The target is a YciI family protein from Amycolatopsis.

Target sequence: MWYLTIQRWTGDRQKALSELVEDHLAWMAEQLRAGNVLLAGPSADMELGIVVFRAENQAEADELCRADPFVAAGYREFDLIAWDVHQLFGVNASRLPPRTGNSTGPGS

Starting nanobody (VHH), numbered sequentially along the chain like the target: EVQLAESGGGLVEPGGSLRLSCAASGRTSGILGTGWGRQAPGKQRELVATIFMNGGTDYVDSVKGRFTISRDNAKNTVYLQMNSLKPEDTAVYYCNALYNDDNGIDTISWGQGTQVTVSS

A model of the two together, with the target as the first chain:
Amino acid sequence: MWYLTIQRWTGDRQKALSELVEDHLAWMAEQLRAGNVLLAGPSADMELGIVVFRAENQAEADELCRADPFVAAGYREFDLIAWDVHQLFGVNASRLPPRTGNSTGPGS
Amino acid sequence: EVQLAESGGGLVEPGGSLRLSCAASGRTSGILGTGWGRQAPGKQRELVATIFMNGGTDYVDSVKGRFTISRDNAKNTVYLQMNSLKPEDTAVYYCNALYNDDNGIDTISWGQGTQVTVSS
């Protein structure tokens, strides 16, 4: 199942970045390496984090979002939407490869 | 990689001012934010100021109203104007850049640091 999360700052962003930015980046890199993230990035105004990802069910998706160090420390909150994605670049989204926990991320 | 070079540190009396500079080179596309951290002796590094790609700025409370971060896009340089300096501002100041790398991974890079000492 696909999920859309929209994450917003509810705490002091500079304090969160100071304490947790490297932990957050490591956590996000692990999610990308797992091969379950379809789209991720900030809104253009830098106020929101937006991620589209795969999870087995809403409980797993919620647990993944809560494991983000910014969320776990109370600096960010999130909305979570179960999303029945029908098209990916004009193709059937259900044809993507099965999920895996050991995918190597793109890059060097 | 983003390469960062700091300058402008030194010795200054309490109440004085310094302006730090951070020149970015190498990869300069995909920068989401540039900022300054500091590490005092025996303490962990803390971020004190950040300027984001949209021009928005964040400061830690202890420097708010005294420090101003600014950017000169033509020179790929970010400045930290430090006014009303206090002995507790004594630290090595490190420039950082948050950027999206060639593989699409968000990454942070740090400069080598410049010493700021506030002492009478």
């Amino acid at each position: 199942m696909w999920y859309l999360t929209i994450q917003r700052w509810t705490g002091d962003r500079q304090k969160a970045l100071s304490e947790l930015v490297e932990d957050h980046l490591a956590w996000m890199a692990e999610q990308l390496r797992a091969g379950n993230v379809l789209l991720a990035g900030p809104s253009a105004d830098m106020e929101l984090g937006i991620v589209v990802f795969r999870a087995e069910n809403q409980a797993e998706a919620d647990e993944l979002c809560r494991a983000d160090p910014f969320v776990a420390a109370g600096y960010r909150e999130f909305d979570l939407i179960a999303w029945d994605v029908h098209q990916l670049f004009g193709v059937n989204a259900s044809r993507l490869p099965p999920r895996t926990g050991n995918s190597t991320g793109p890059g060097s | 990689e983003v390469q960062l070079a700091e300058s402008g540190g030194g010795l200054v009396e309490p109440g004085g001012s310094l302006r730090l500079s951070c020149a970015a080179s190498g990869r300069t596309s995909g920068i989401l934010g540039t900022g300054w951290g500091r590490q005092a002796p025996g303490k962990q590094r803390e971020l004190v100021a950040t300027i984001f790609m949209n021009g928005g700025t964040d400061y830690v409370d202890s420097v708010k109203g005294r420090f101003t971060i600014s950017r000169d896009n033509a020179k790929n340089t970010v400045y930290l104007q430090m006014n009303s300096l206090k002995p507790e501002d004594t630290a090595v100041y490190y420039c950082n850049a948050l950027y999206n790398d060639d593989n699409g991974i968000d990454t942070i890079s740090w400069g080598q640091g410049t010493q700021v000492t506030v002492s009478s």

All structures and outcomes described here are computational predictions, not experimental measurements.

With G56→S in the binder's CDR2, the predicted complex seems more tightly bound. The glycine makes no steady contact with the target, whereas the serine just reaches the target's R13, and the binder's nearby N54 now rests against the target's D45. So light a touch is a thin explanation, and the serine may also help by restricting a flexible stretch of backbone. This variant becomes the working design.

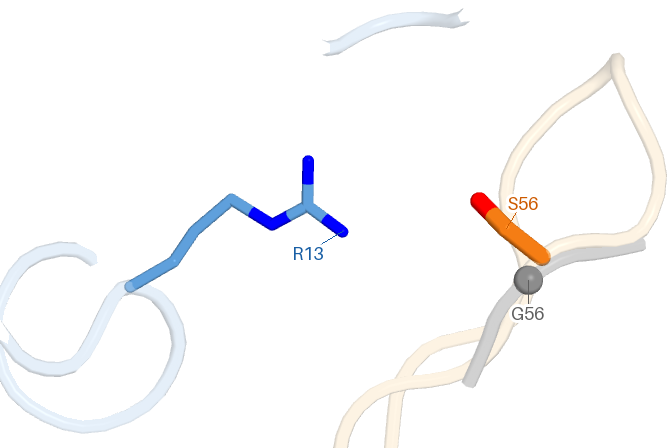
G56→S beside the target's R13, with the old side chain in gray, the new one in orange and target residues in blue. The close-ups each come from a single predicted structure, whose polar contacts are dashed; some don't hold up in repeat predictions, and the text doesn't count them.

Once S56→A and Y59→W in CDR2 and T107→A and I108→G in CDR3 are introduced, the nanobody becomes a far weaker binder in the prediction. It has no reliable placement on the target, so only the old contacts can be read. S56, Y59 and T107 graze the target's R13, Q14 and L25, respectively, while I108 packs properly against L25. Stripping that hydrophobic side chain is a plausible cause, but it cannot be separated from the other changes. None is kept.

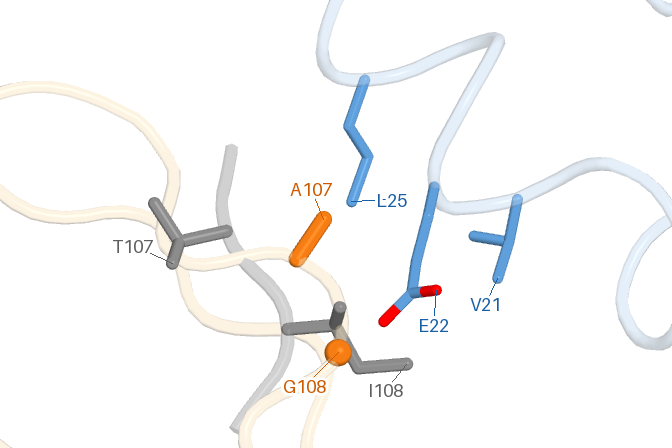
I108→G and T107→A, laid onto the earlier design's pose, with the target's V21, E22 and L25.

All told, the T50→I variant is predicted to bind the target much more weakly. In CDR2, the threonine hydroxyl hydrogen-bonds to Q14 on the target's helical surface. Isoleucine is similarly branched but cannot make that bond, and it only brushes the glutamine. The binder's F52 also loses its packing on the target's L17, and N54 its packing on D45. A small polar contact here appears to help seat the rest of the loop, so T50 stays.

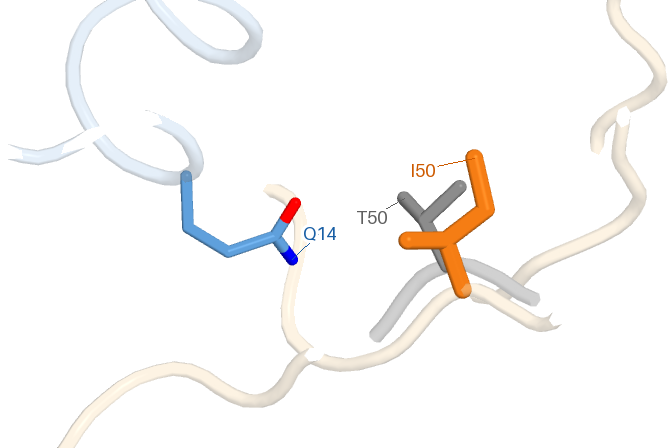
T50→I next to the target's Q14.

If G33→F is engineered into CDR1, the target is expected to find this binder a tighter partner. The glycine has no lasting contact, but the phenyl ring lies against the target's L17, a helix residue that the binder's L47 and F52 also contact. Covering more of this leucine probably accounts for the gain, which comes even though N54 gives up its packing on the target's D45. F33 joins S56 in the working design.

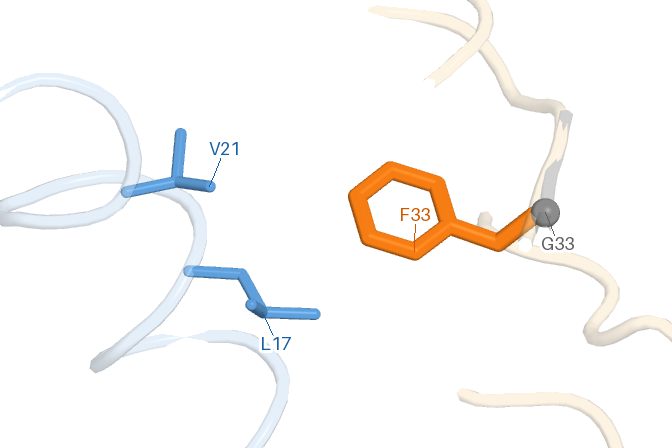
G33→F with the target's L17 and V21.

With F52→Y, N54→I and D58→L in CDR2 and G104→Y in CDR3, the modelled complex seems far more loosely bound. Y52 keeps the target's R13 and M46 but leaves L17. I54 packs on the target's D45 and M46 without the asparagine's hydrogen bond to the D45 backbone. L58 still lies against R13 and Q14, but cannot form the aspartate's salt bridge to R13. Y104, like the glycine, hardly reaches the target's L32, and the binder's M53 comes off M46. The lost charge pair is a reasonable suspect, though this combination cannot establish it. The working design is unchanged.

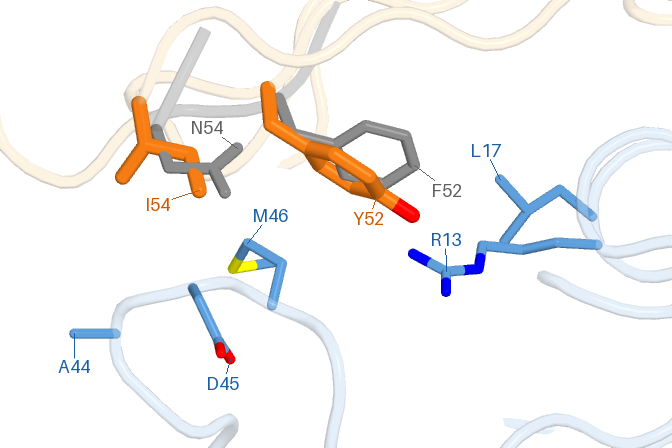
F52→Y and N54→I among the target's R13, L17, A44, D45 and M46.

Once D102→S is introduced into CDR3, the nanobody is predicted to be neither a tighter nor a weaker binder. Neither aspartate nor serine holds a contact with the target, so removing the negative charge apparently costs nothing and gains nothing. The working design keeps D102.

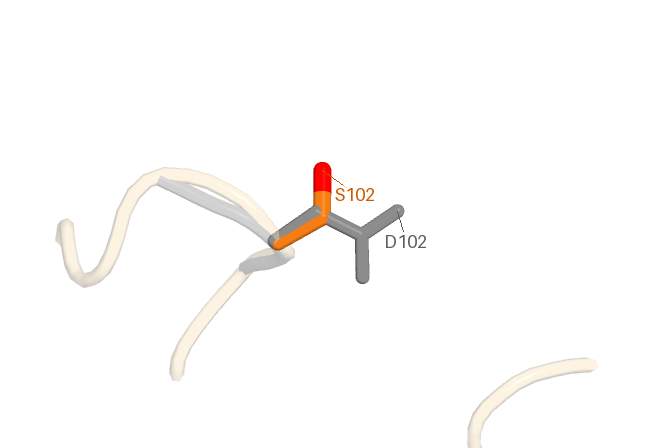
D102→S, with no target residue close enough to be drawn.

All told, the T28→V variant binds the target about as well as the working design in the prediction. This CDR1 change trades a hydroxyl for a methyl group while preserving the side chain's shape. Neither residue engages the target, so the added hydrophobicity has no partner there, and the change is left out.

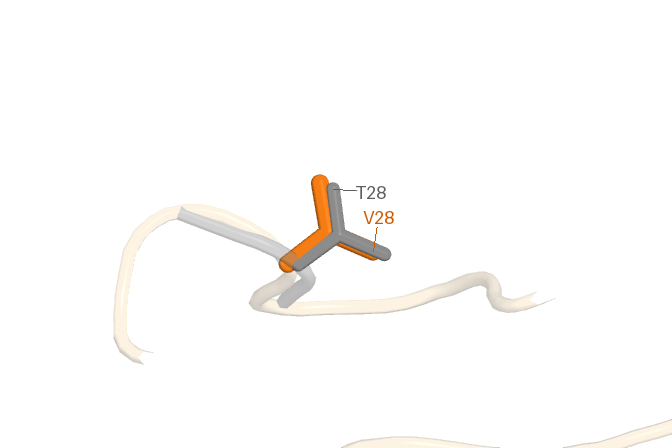
T28→V, with no target residue near enough to appear.

If M53→I is engineered into CDR2, the target is expected to find the binder an essentially unchanged partner. The methionine packs against M46 in the target's loop, and the isoleucine does the same. This contact seems content with either a flexible or a branched hydrophobic side chain. With no advantage shown, the variant does not replace the working design.

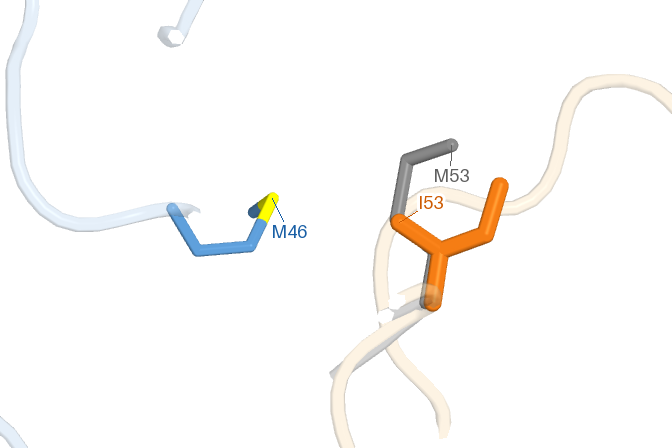
M53→I beside the target's M46.

With L32→V in CDR1, Y59→S in CDR2, and G104→A and D106→T in CDR3, the computed complex seems much more loosely bound. The binder's L32 skims the target's P42 and M46, and the shorter valine reaches only M46. Positions 59 and 104 stay in marginal contact with the target's Q14 and L32, respectively. T106 actually packs on the target's L25, which the aspartate only grazes, but the binder's M53 loses M46. These modest shifts do not readily explain so large a drop, and the whole set is discarded.

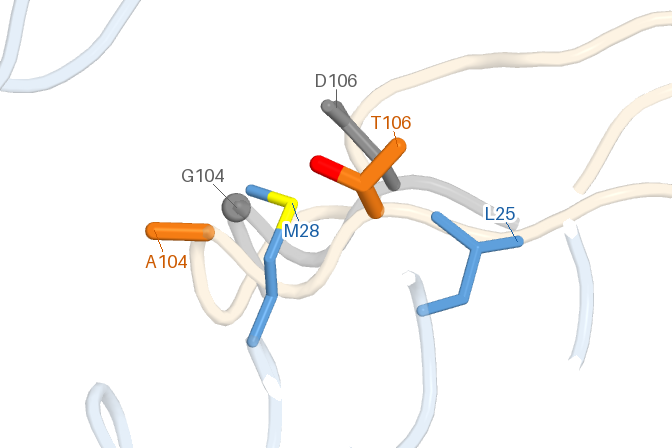
D106→T and G104→A with the target's L25 and M28.

Once F33→M in CDR1, D58→Q in CDR2, and I105→W and D106→V in CDR3 are introduced, the nanobody becomes a much weaker predicted binder. No trustworthy pose emerges. The changes remove the ring that covers the target's L17 and the charge that pairs with its R13. They also put a bulky indole where I105 lightly meets the target's A29 and L32, and a valine where D106 skims L25. Several of these could hurt, and their effects cannot be untangled. None carries forward.

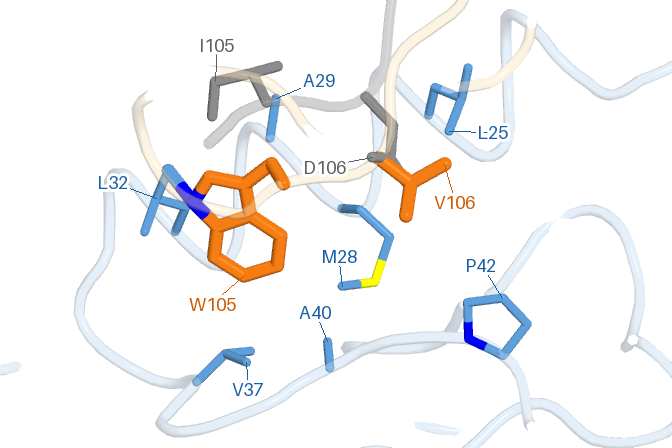
I105→W and D106→V with the target's L25, M28, A29, L32, V37, A40 and P42.

All told, the F52→D variant is predicted to bind the target far more weakly. This CDR2 phenylalanine spans the target's R13, L17 and M46, linking helix and loop, whereas aspartate keeps only M46. One might expect the new carboxylate to pair with R13, but it does not, and the existing salt bridge from the binder's D58 is lost too. The binder's N54 shifts its hydrogen bond from the target's D45 backbone to that of A44 and leaves M46. A short, charged side chain seems a poor fit for this largely nonpolar patch, and F52 remains.

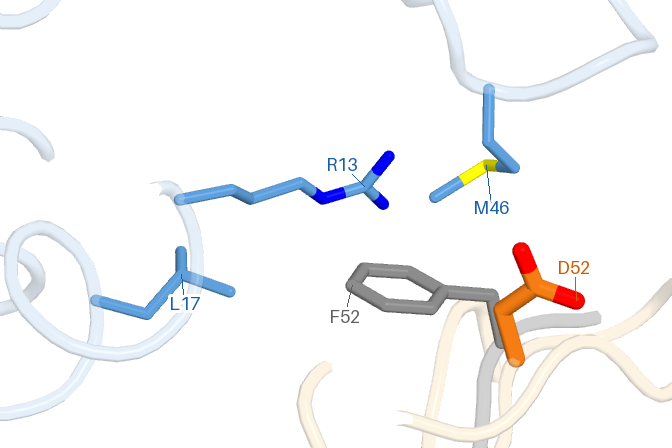
F52→D with the target's R13, L17 and M46.

If F52→I is engineered in instead, the target is expected to find the binder a much looser partner. Isoleucine packs on the target's D45 and M46 but reaches neither R13 nor L17. The binder's F33 picks up M46, while M53 and N54 both lose it, and N54 also loses its backbone hydrogen bond to D45. Hydrophobicity alone is therefore not enough, and the position probably needs the reach and flat face of an aromatic ring. The working design again keeps F52.

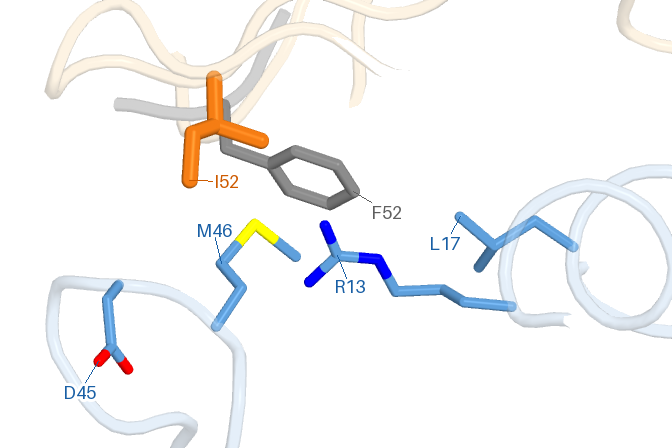
F52→I with the target's R13, L17, D45 and M46.

With L32→N in the binder's CDR1, the predicted complex seems about as tightly bound as before. Leucine and asparagine both make only glancing contact with the target's P42 and M46. That a polar residue serves equally well suggests the leucine contributes little hydrophobic packing. The change is not adopted.

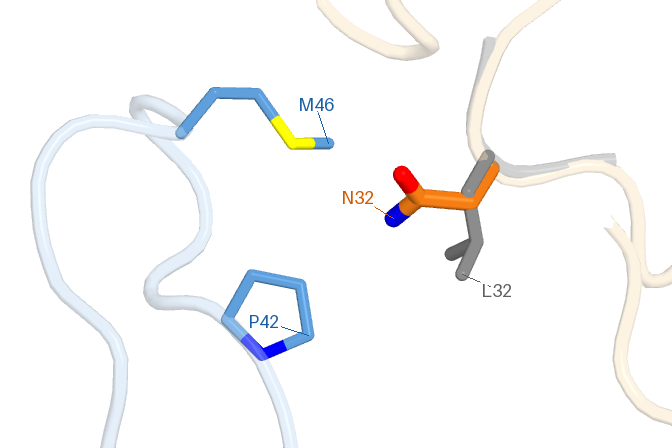
The binder's L32→N near the target's P42 and M46.

Once F33→I in CDR1, F52→T and Y59→S in CDR2, and G104→D in CDR3 are introduced, the nanobody is predicted to become a far weaker binder. It cannot be placed on the target with confidence. Both rings that cover the target's L17 give way to smaller, branched side chains, while Y59 and G104 have only faint contacts to lose, with the target's Q14 and L32. The earlier single changes at position 52 make F52→T a likely contributor, although it is not isolated here. The variant is set aside.

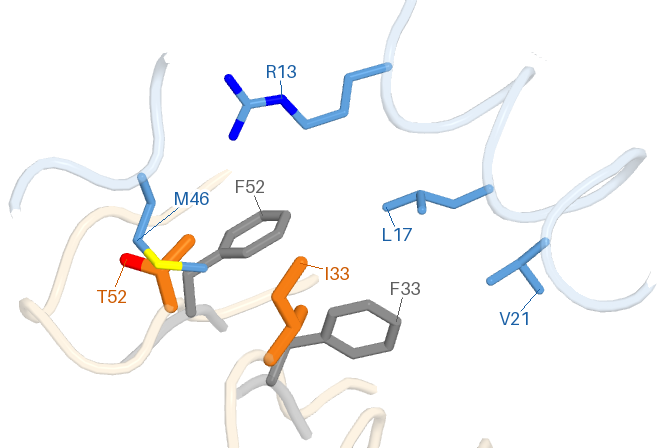
F52→T and F33→I with the target's R13, L17, V21 and M46.

All told, the variant combining M53→I and T57→I in CDR2 with L98→V and D101→N in CDR3 binds the target more strongly in the prediction. I53 keeps the packing on the target's M46, and V98 keeps that on L25. Positions 57 and 101 have no steady contact before or after. What is new is a backbone hydrogen bond between the binder's framework L47 and the target's Q14, which may reflect slightly better seating. M53→I made no difference alone, and the others are untested singly, so no one change can take the credit. All four enter the working design.

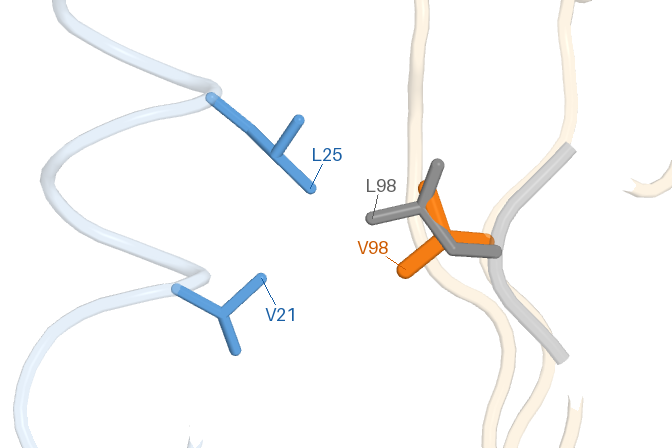
L98→V with the target's V21 and L25.

If N54→V is engineered into this binder's CDR2, the target is expected to find it much the same partner. The asparagine hydrogen-bonds to the target's D45 backbone and packs on M46. Valine gives up the bond but packs on both residues. The hydrogen bond thus looks dispensable, at least when nonpolar contact takes its place. N54 is retained.

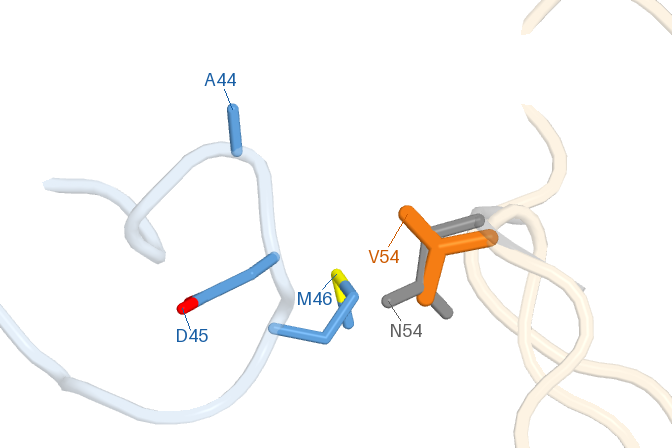
N54→V beside the target's A44, D45 and M46.

With F52→Y alone, the modelled complex seems just about as tightly bound. The CDR2 tyrosine preserves the packing on the target's R13, L17 and M46 and adds a hydrogen bond to R13. That bond brings no clear gain, perhaps because it only replaces bonds to water. Set beside aspartate and isoleucine, this supports the ring as the important feature. It also suggests that tyrosine was not by itself responsible for the earlier loss with N54→I, D58→L and G104→Y, although the background now differs. The working design keeps phenylalanine.

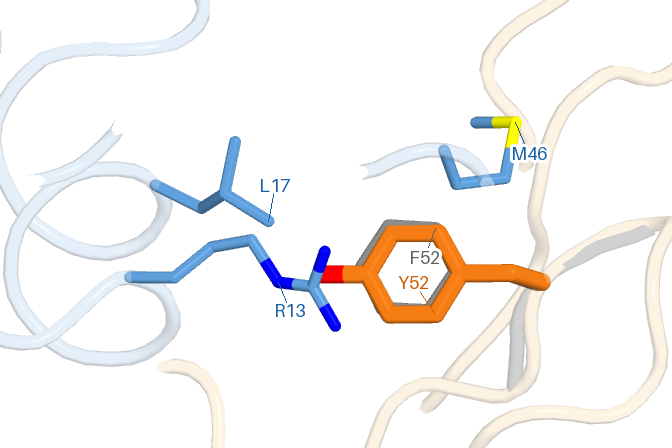
F52→Y with the target's R13, L17 and M46.

Once T107→Q is introduced into CDR3, the binder is predicted to be neither tighter nor weaker. Threonine only brushes the target's L25, and the longer polar glutamine does no more, so there is little for the outcome to respond to. T107 stays.

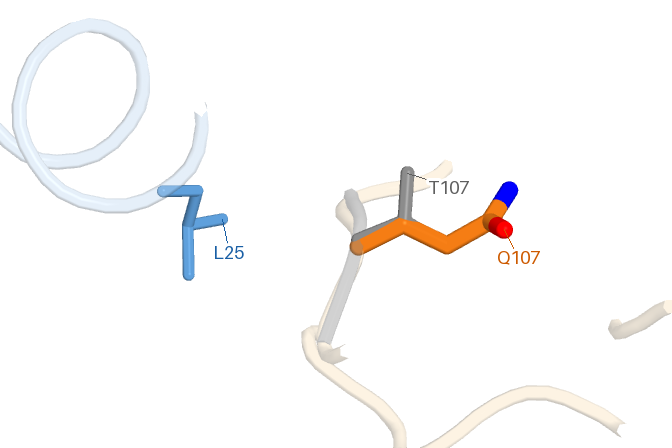
T107→Q near the target's L25.

The best design overall carries G33→F, M53→I, G56→S, T57→I, L98→V and D101→N. It has a confidently modelled interface and is predicted to bind far better than the starting nanobody.

Final sequence: EVQLAESGGGLVEPGGSLRLSCAASGRTSGILFTGWGRQAPGKQRELVATIFINGSIDYVDSVKGRFTISRDNAKNTVYLQMNSLKPEDTAVYYCNAVYNNDNGIDTISWGQGTQVTVSS

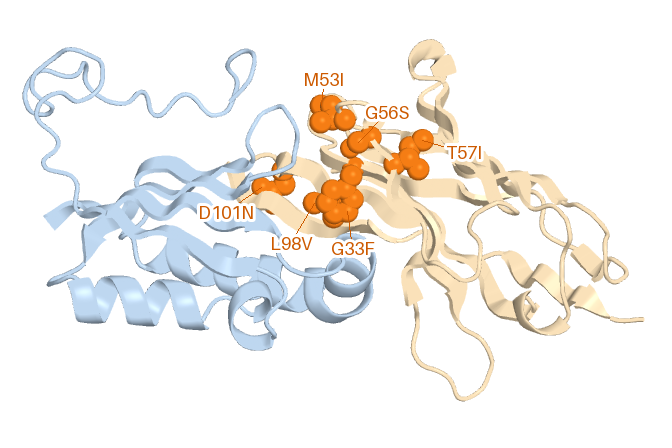
The whole final complex, with the target in pale blue, the binder in pale orange and the side chains that differ from the start as orange spheres.

On this target, the predictions favor a binder that covers the helical surface around L17 and reaches across to M46 in the loop. The clearest requirement is an aromatic ring at binder position 52, phenylalanine or tyrosine, spanning the target's R13, L17 and M46. Phenylalanine at 33 adds useful cover on L17. Position 50 is best left as threonine, hydrogen-bonded to the target's Q14, and serine is preferred to glycine at 56. Near M46, position 53 accepts methionine or isoleucine, and 54 accepts asparagine or valine.

The favored design also pairs the binder's D58 with the target's R13 and its framework R45 with the target's E22, while L47 packs on L17 and S18 and makes backbone hydrogen bonds to Q14 and S18. From CDR3, the aliphatic V98 and I108 cover the target's L25, and I105 rests on A29. These contacts seem worth preserving, though none is tested in isolation.

The predictions argue against a short charged or branched aliphatic residue at 52 and against losing the hydroxyl at 50. They also counsel caution with combinations that remove the charge at 58 or the side chain at 108. The single changes tried at binder positions 28, 32, 102 and 107, which touch the target lightly or not at all, offer no predicted gain.